Minibinder design against a pyrin domain-containing protein from Echeneis naucrates

This site asks a binder to cover nonpolar side chains that lie among charged ones on a largely helical surface. Burying hydrocarbon is generally favorable, but stripping water from a neighboring charge is costly unless a polar partner takes its place. The target is a pyrin domain-containing protein from Echeneis naucrates, possibly a single domain of it, and the binder has 82 residues. All structures and outcomes here are computed, and none rests on a binding measurement.

Target sequence: MAAPKEILLQKLQDLGKEEFETFKWYLQNQEDFQRIPKSQLENADRLITVDLMVRTYSRKFIEVAKVDLVKMNRNDLVEDLPDFSTQIREQTRNNHQTRRHL

Starting design: SKNFKLNKVVLRIVIILIFRNYFGDPDFKISLDELKEARKILEEKYKEIAKEGGDGSNLAKNYAELIKIIKAAIKEKEKKQQ

A model of the two together, with the target as the first chain:
């Protein structure tokens, strides 16, 4: 039913207040991905946090969310999160068709 | 006066539009009336945020940008109905 992006917002809404602040802390303090400045996140609600992640990480924002939820021991929330690369792969498949004439 | 909570329907609409704006997602199953209602609710939320923290705050600026995205979607949908 829900689109992949709606599922992430739903997962962030399932976090309690303290857990959500911890999630934002990882966005500010992670090493594997670009950090989002504290000044942008300190007053961000869950909607703005998703918007900032999309703007910062582009197609990798789901991967970032998965990594941070795992660090928080919330693997239960990771289970249903989509693999965003599948959507990109459909676009690449269309380009594959053009050069295969005998 | 009117304090609007962002309900799940509005959040769904806004998330769809964020993805459309940044990824070119062609999913546009949202009616014009739904877009206009979501815009109204976002504008009311923006007014509250700007009153409390000023229109120059990062939170206010982020909501203003979301409102810009939804206004563009409304304009696009109105144009197709002509």
């Amino acid at each position: 039913m829900a689109a992949p992006k709606e599922i992430l917002l739903q997962k962030l809404q399932d976090l309690g207040k303290e857990e959500f602040e911890t999630f934002k802390w990882y966005l500010q303090n992670q090493e594997d991905f670009q950090r989002i400045p504290k000044s942008q996140l300190e007053n961000a609600d869950r909607l703005i946090t998703v918007d900032l992640m999309v703007r910062t990480y582009s197609r990798k924002f789901i991967e970032v969310a998965k990594v941070d939820l795992v660090k928080m021991n919330r693997n239960d929330l990771v289970e249903d999160l989509p693999d965003f690369s599948t959507q990109i792969r459909e676009q690449t498949r269309n380009n594959h068709q053009t050069r295969r004439h005998l | 006066s009117k304090n609007f909570k962002l309900n799940k329907v509005v959040l769904r609409i806004v998330i769809i539009l964020i993805f459309r704006n940044y990824f070119g997602d062609p999913d546009f199953k949202i009616s014009l009336d739904e877009l206009k209602e979501a815009r109204k609710i976002l504008e009311e939320k923006y007014k509250e945020i700007a009153k409390e923290g000023g229109d120059g705050s990062n939170l206010a600026k982020n909501y203003a940008e979301l409102i810009k995205i939804i206004k563009a979607a409304i304009k696009e949908k109105e144009k197709k109905q002509q």

The starting binder lays helix 1 across a surface that includes target Leu9, Leu47, Val54 and Phe61, while helix 3 meets the area around target Ile48. Each candidate is made from, and compared with, the best design so far.

1. Leu11Glu + Asn62His leaves the prediction essentially unchanged and is not kept. In helix 1, binder position 11 trades nonpolar contact with target Leu9 and Leu47 for a hydrogen bond to Gln13. In helix 3, the histidine stays against target Ile48 and also reaches Leu52. Gains and losses may cancel.

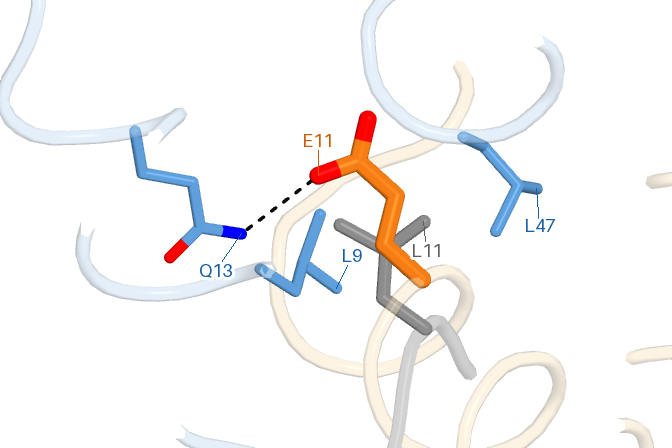
Leu11Glu beside target Leu9, Gln13 and Leu47, with the old side chain gray, the new one orange and target residues blue. Throughout, dashed lines are the polar contacts of just the one model drawn; only those that persist from model to model count as bonds in the text.

2. Leu66Tyr gives a poorer predicted binder. The original leucine in helix 3 rests on target Leu47, whereas the candidate has no reliably modelled placement. A larger ring with a polar tip may fit this nonpolar spot less well.

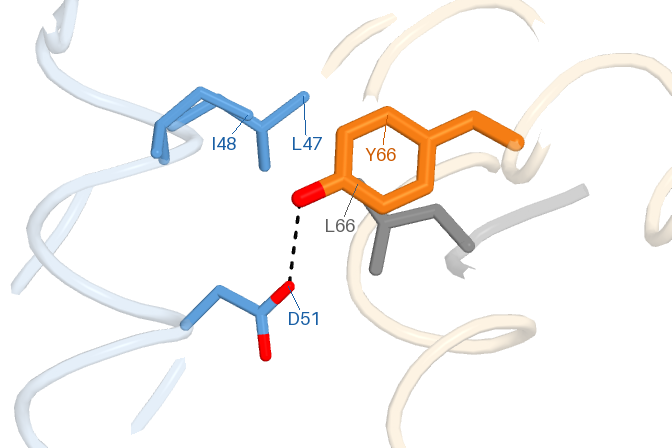
Leu66Tyr with target Leu47, Ile48 and Asp51.

3. Tyr22Phe is predicted to be tolerated, without a gain, so tyrosine stays. The ring in helix 1 still lies against target Val54 and Arg55, but its hydrogen bond to Arg55 disappears, and binder Leu59 leaves target Ile48. The hydroxyl therefore seems dispensable.

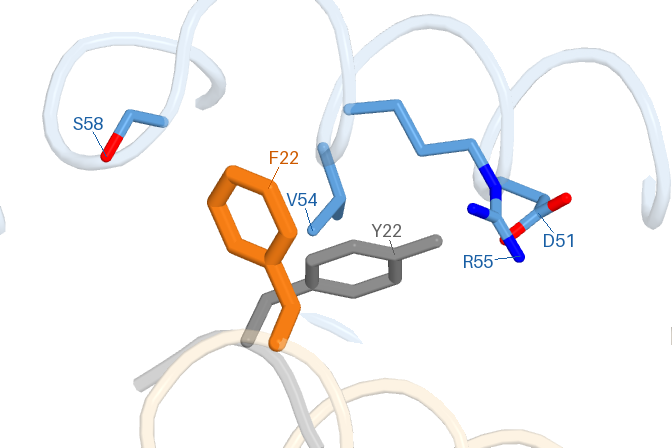
Tyr22Phe with target Asp51, Val54, Arg55 and Ser58.

4. Ile16Val + Asn62His is disfavored by the calculation. Beforehand, binder Ile16 only grazes target Lys5, and binder Asn62 lies against target Ile48. The new complex is too uncertain to interpret, so neither replacement can be singled out, and the starting design stands.

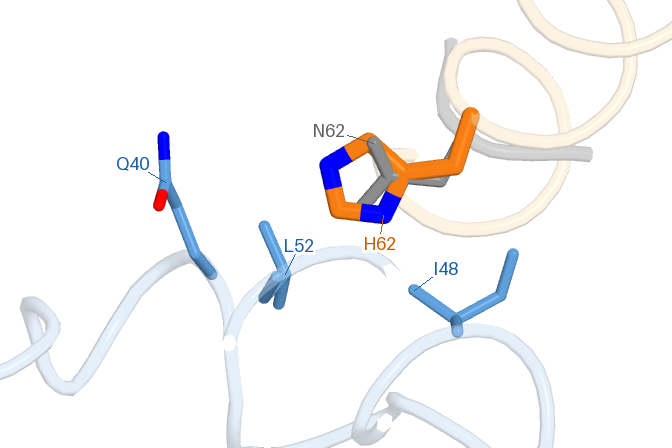
Asn62His with target Gln40, Ile48 and Leu52.

5. Lys8Arg + Leu11Glu + Gly53Tyr is a better predicted binder and becomes the best design so far. Binder positions 8 and 53 previously had no stable contact. Now the arginine brushes target Gln10 and Gln13, and the tyrosine reaches from helix 2 to target Asn43. Binder Glu11 gives up target Leu47, keeps Leu9 and hydrogen bonds to Gln13. Engaging these polar amides plausibly helps, but the credit belongs to the combination.

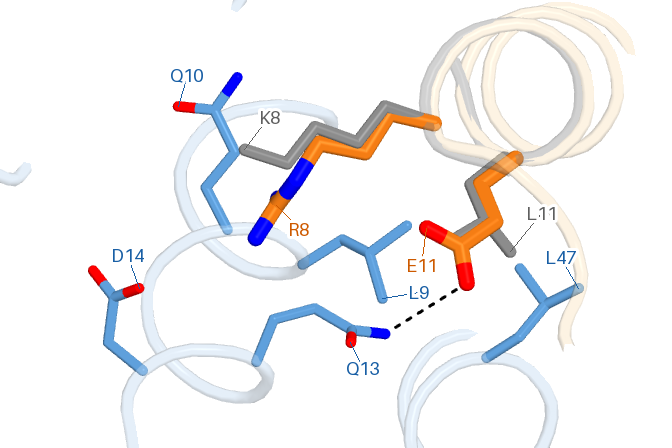
Leu11Glu and Lys8Arg with target Leu9, Gln10, Gln13, Asp14 and Leu47.

6. Ile15Val + Ile16Leu is favored by the calculation, and both replacements are carried forward. In helix 1, the smaller Val15 retains target Lys5, Glu6 and Leu9 while releasing Leu47 and Val50. Binder Leu16 settles against target Lys5, which the isoleucine only skimmed. The pair may fit better around the hydrocarbon stem of that lysine.

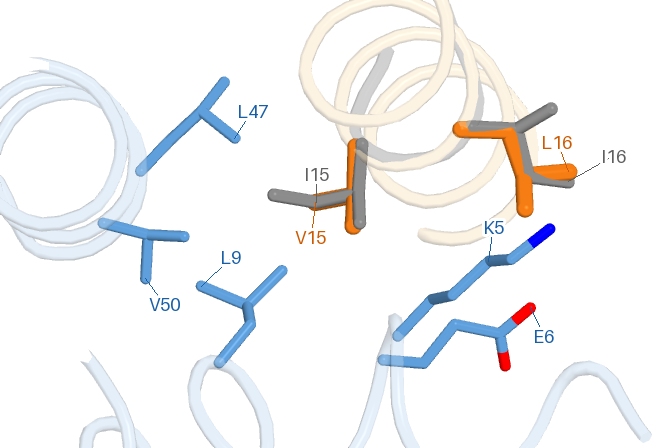
Ile15Val and Ile16Leu with target Lys5, Glu6, Leu9, Leu47 and Val50.

7. Phe19Leu + Tyr22Lys + Asp25Glu is predicted to be severely damaging. In the best design so far, binder Phe19 sits among target Lys5, Val54, Phe61 and Phe84, binder Tyr22 meets target Val54 and Arg55, and binder Asp25 forms a salt bridge with target Lys5. No dependable arrangement emerges for the candidate. Losing both rings and bringing a positive charge near target Arg55 are possible causes.

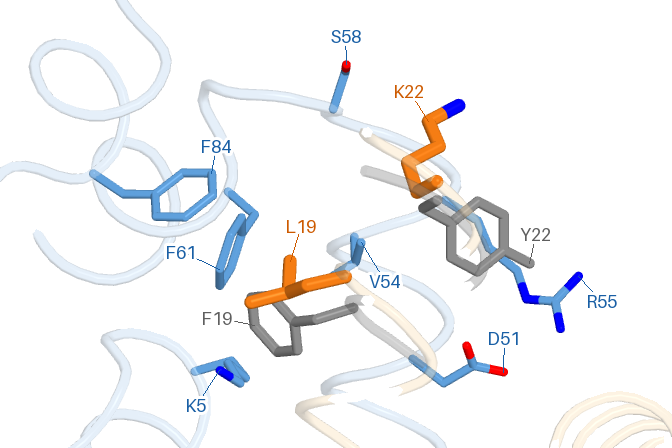
Phe19Leu and Tyr22Lys with target Lys5, Val54, Arg55, Phe61 and Phe84.

8. Phe19Gly + Pro26Asn + Lys29Asn makes a far poorer predicted binder. Glycine leaves the phenylalanine's niche empty and scarcely reaches target Lys5, which binder Leu16 also loses. Binder loop positions 26 and 29 have no lasting target contact before or after. The missing ring is thus the likeliest cause, and glycine may also loosen helix 1.

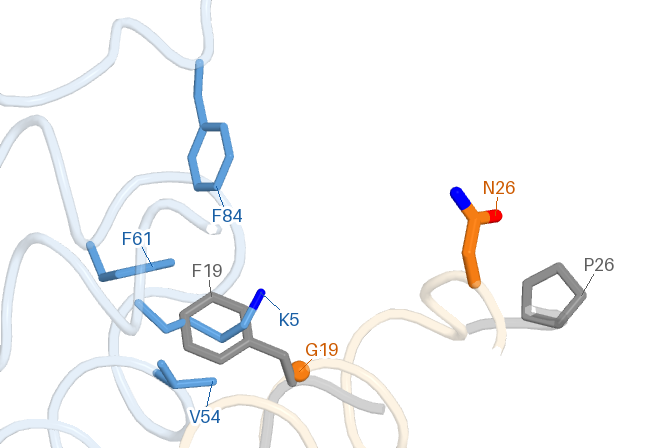
Phe19Gly and Pro26Asn with target Lys5, Val54, Phe61 and Phe84.

9. Val15Tyr is disfavored by the calculation, so valine stays. The tyrosine keeps contact with target Lys5, Glu6 and Leu9, adds Val50 and hydrogen bonds to the Lys5 backbone. These added contacts do not explain the result, although crowding by the large ring is one possibility.

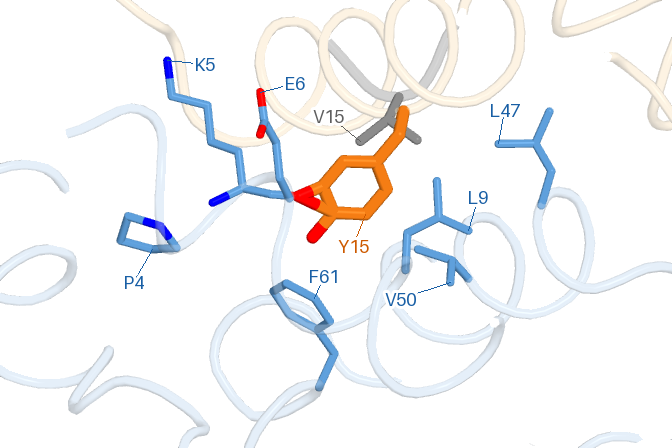
Val15Tyr with target Lys5, Glu6, Leu9 and Val50.

10. Glu11Gln + Phe23Leu + Leu66Ala is strongly disfavored by the calculation. Before the change, binder Glu11 meets target Leu9 and Gln13, binder Phe23 spans target Val54, Ser58, Arg59, Phe61 and Phe84, and binder Leu66 covers target Ile48. The candidate cannot be placed with confidence, which leaves the responsible replacement unknown.

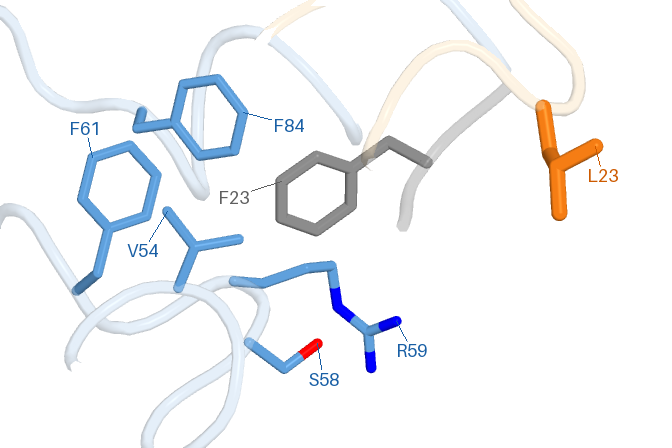
Phe23Leu, overlaid on the earlier design's pose, with target Val54, Ser58, Arg59, Phe61 and Phe84.

11. With Phe19Gly + Tyr53Lys, the design is a much poorer predicted binder. Lysine preserves the contact with target Asn43, but glycine only skims target Val54. Binder Leu16 loses target Lys5, and binder Tyr22 loses target Val54 and its hydrogen bond to Arg55. A new backbone hydrogen bond from binder Ile18 to target Lys5 and contact between binder Leu66 and target Leu47 apparently cannot compensate. Suspicion again falls on removing the Phe19 ring.

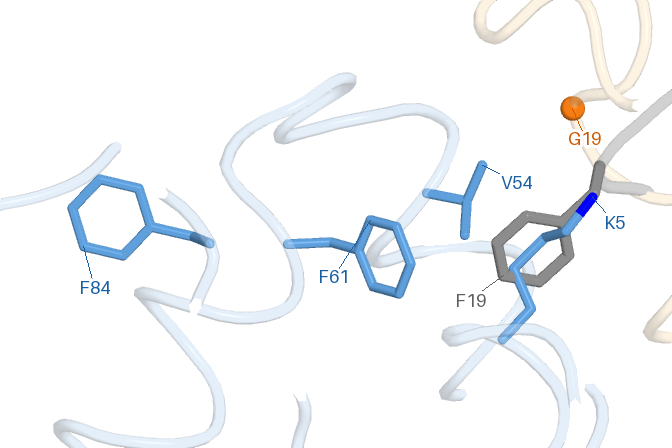
Phe19Gly with target Lys5, Val54, Phe61 and Phe84.

12. Leu6Asn + Phe23Tyr + Tyr63Pro is predicted to be highly damaging. Binder Leu6 originally has only a glancing contact with target Leu47, while binder Tyr63 lies on target Asp45 and Ile48 and hydrogen bonds to Asp45. Proline cannot make that bond and may distort helix 3, and position 23 gains a hydroxyl near the target's phenylalanines. Without a trustworthy model of the complex, these explanations remain tentative.

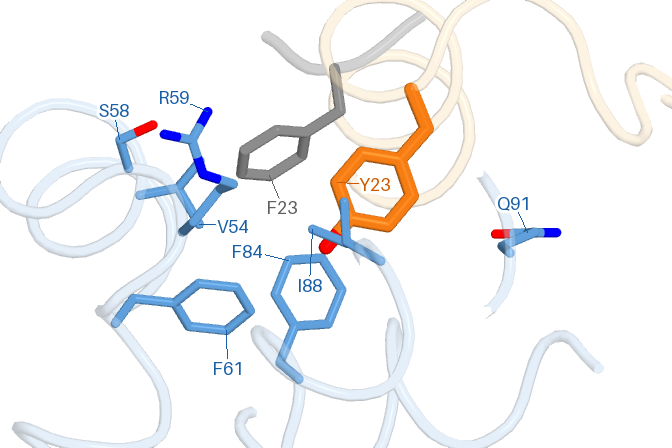
Phe23Tyr, overlaid on the earlier design's pose, with target Val54, Ser58, Arg59, Phe61 and Phe84.

13. Phe23Leu alone is predicted to be advantageous and is adopted. At the end of helix 1, leucine keeps target Val54, Ser58 and Arg59, gives up Phe61 and Phe84, and gains a backbone hydrogen bond to Arg59. Binder Val15 loses target Leu9, and binder Tyr22 loses target Val54 and its hydrogen bond to Arg55. The smaller side chain may let the helix end seat better. This also suggests that candidate 10 suffers from its other replacements, or from the combination.

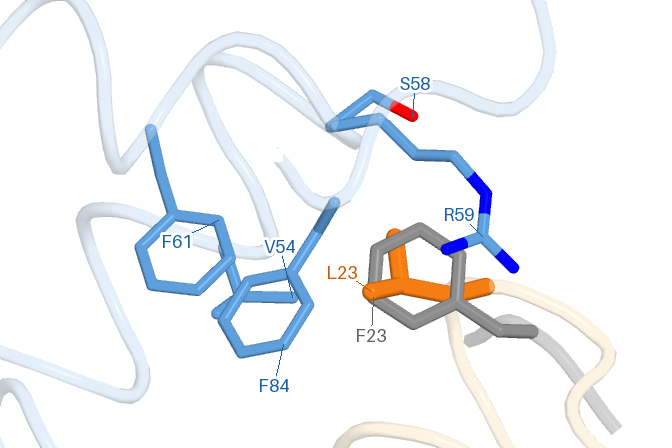
Phe23Leu with target Val54, Ser58, Arg59, Phe61 and Phe84.

14. Asn62His on its own yields a far poorer predicted binder. Binder Asn62 now both touches target Ile48 and hydrogen bonds to Arg55, whereas the histidine candidate has no convincing placement. That hydrogen bond is absent from the starting design, which may explain why histidine is tolerated alongside Leu11Glu in candidate 1.

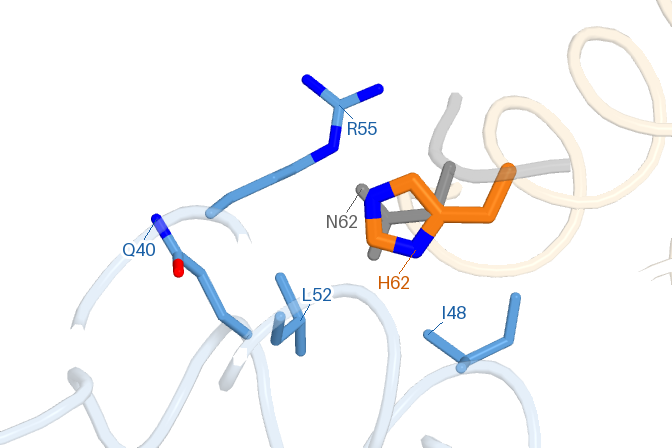
Asn62His with target Gln40, Ile48, Leu52 and Arg55.

15. Pro26Asn + Asn62His + Leu66Tyr is heavily disfavored by the calculation. Binder position 26 still has no stable contact, and His62 gains target Leu52 but lacks the bond to Arg55. Binder Tyr66 extends beyond target Ile48 to Leu47 and Asp51, hydrogen bonding to the latter. Helix 1 contacts also rearrange: among other changes, binder Phe19 exchanges target Phe84 for Val54, and binder Tyr22 regains its bond to target Arg55. Extra bulk on helix 3 may disturb the overall fit.

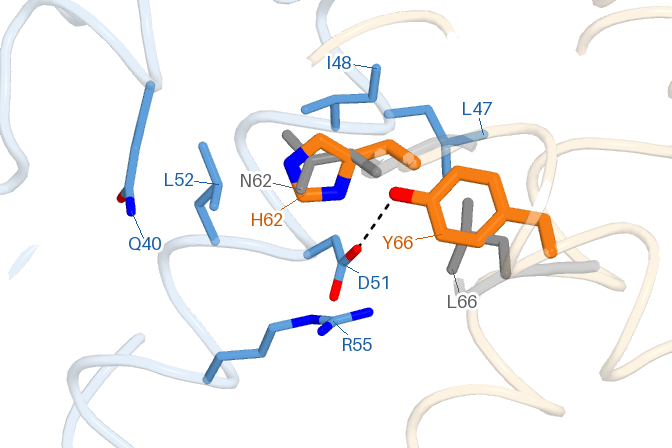
Leu66Tyr and Asn62His with target Leu47, Ile48, Asp51, Leu52 and Arg55.

16. Phe19Gly + Leu66Tyr is predicted to be very damaging. The tyrosine again reaches target Leu47, Ile48 and Asp51, but the glycine loses target Phe61 and Phe84 and hardly meets Lys5. The binder shifts, separating its Leu16, Ile18 and Tyr22 from target Lys5, Val54 and Arg55, respectively. Added contact on helix 3 seems no substitute for the ring on helix 1.

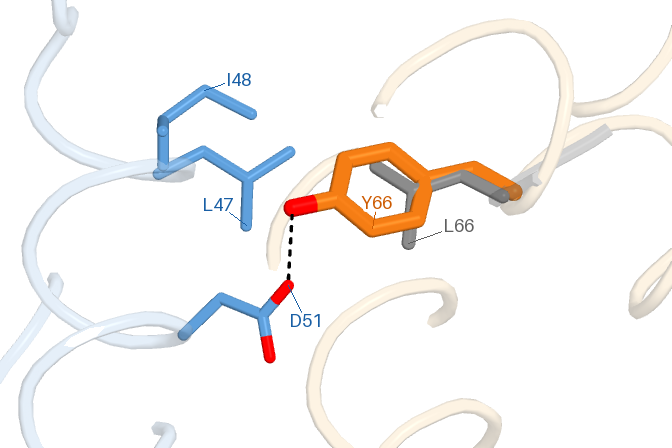
Leu66Tyr, with the old binder overlaid on the new pose, beside target Leu47, Ile48 and Asp51.

17. Arg8Ser + Tyr63Lys produces a much poorer predicted binder. Binder Arg8 only brushes target Gln10 and Gln13 beforehand, so losing Tyr63 from target Asp45 and Ile48 is the more plausible cause. Lysine could in principle pair with the aspartate, but no reliable complex is obtained to support this.

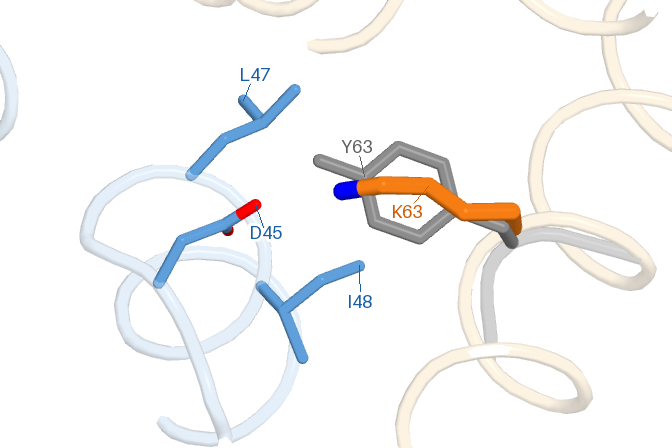
Tyr63Lys, overlaid on the earlier design's pose, with target Asp45, Leu47 and Ile48.

18. Lys45Arg is about neutral in the calculation and is not retained. In helix 2, a marginal contact with target Asp45 becomes a salt bridge. The cost of removing water from the charges may offset their attraction.

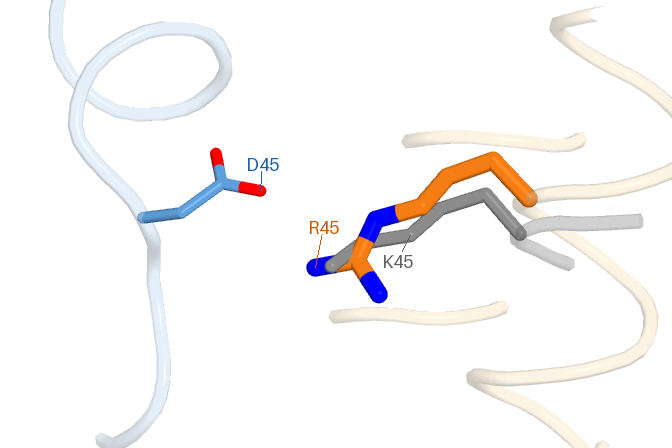
Lys45Arg with target Asp45.

The best design overall is candidate 13, a far better predicted binder than the start, with a confidently modelled interface. It carries Lys8Arg + Leu11Glu + Ile15Val + Ile16Leu + Phe23Leu + Gly53Tyr.

Final design: SKNFKLNRVVERIVVLLIFRNYLGDPDFKISLDELKEARKILEEKYKEIAKEYGDGSNLAKNYAELIKIIKAAIKEKEKKQQ

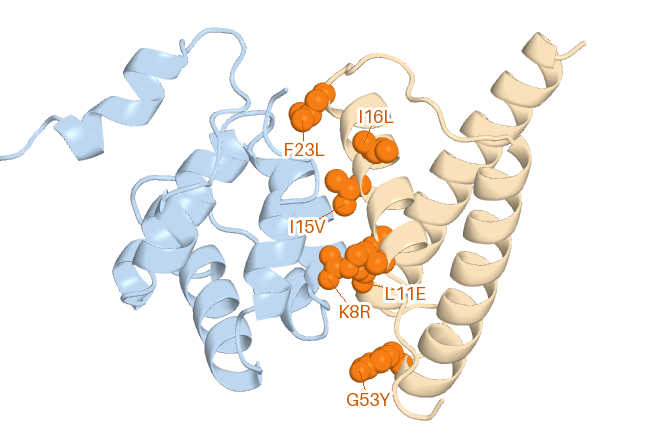
The final complex, with the target pale blue, the binder pale orange and side chains that differ from the start as orange spheres.

The predictions favor a helix 1 with a carefully sized nonpolar face. Binder Phe19, against target Lys5, Phe61 and Phe84, appears to be its anchor, although it is never replaced alone. Around it, moderate aliphatic side chains are preferred: leucine at 23, and valine at 15 together with leucine at 16. Binder Val14 and Ile18 cover target Leu47, Asp51 and Val54, and the ring at binder position 22 seems not to need its hydroxyl.

On helix 3, the favored design keeps Leu59, Asn62, Tyr63 and Leu66 around target Ile48, with the asparagine hydrogen bonding to target Arg55 and the tyrosine to target Asp45. Polar partners complete the modelled interface: binder Glu11 with target Gln13, binder Arg12 with target Glu6, binder Asp25 with target Lys5 and Arg59, and binder Tyr53 with target Asn43.

The calculations argue against tyrosine at binder position 15 or 66, histidine at 62 in the final setting, and every tested combination that removes Phe19 or Tyr63. An additional hydrogen bond or salt bridge does not by itself improve predicted binding, and appears useful only when the nonpolar fit is preserved.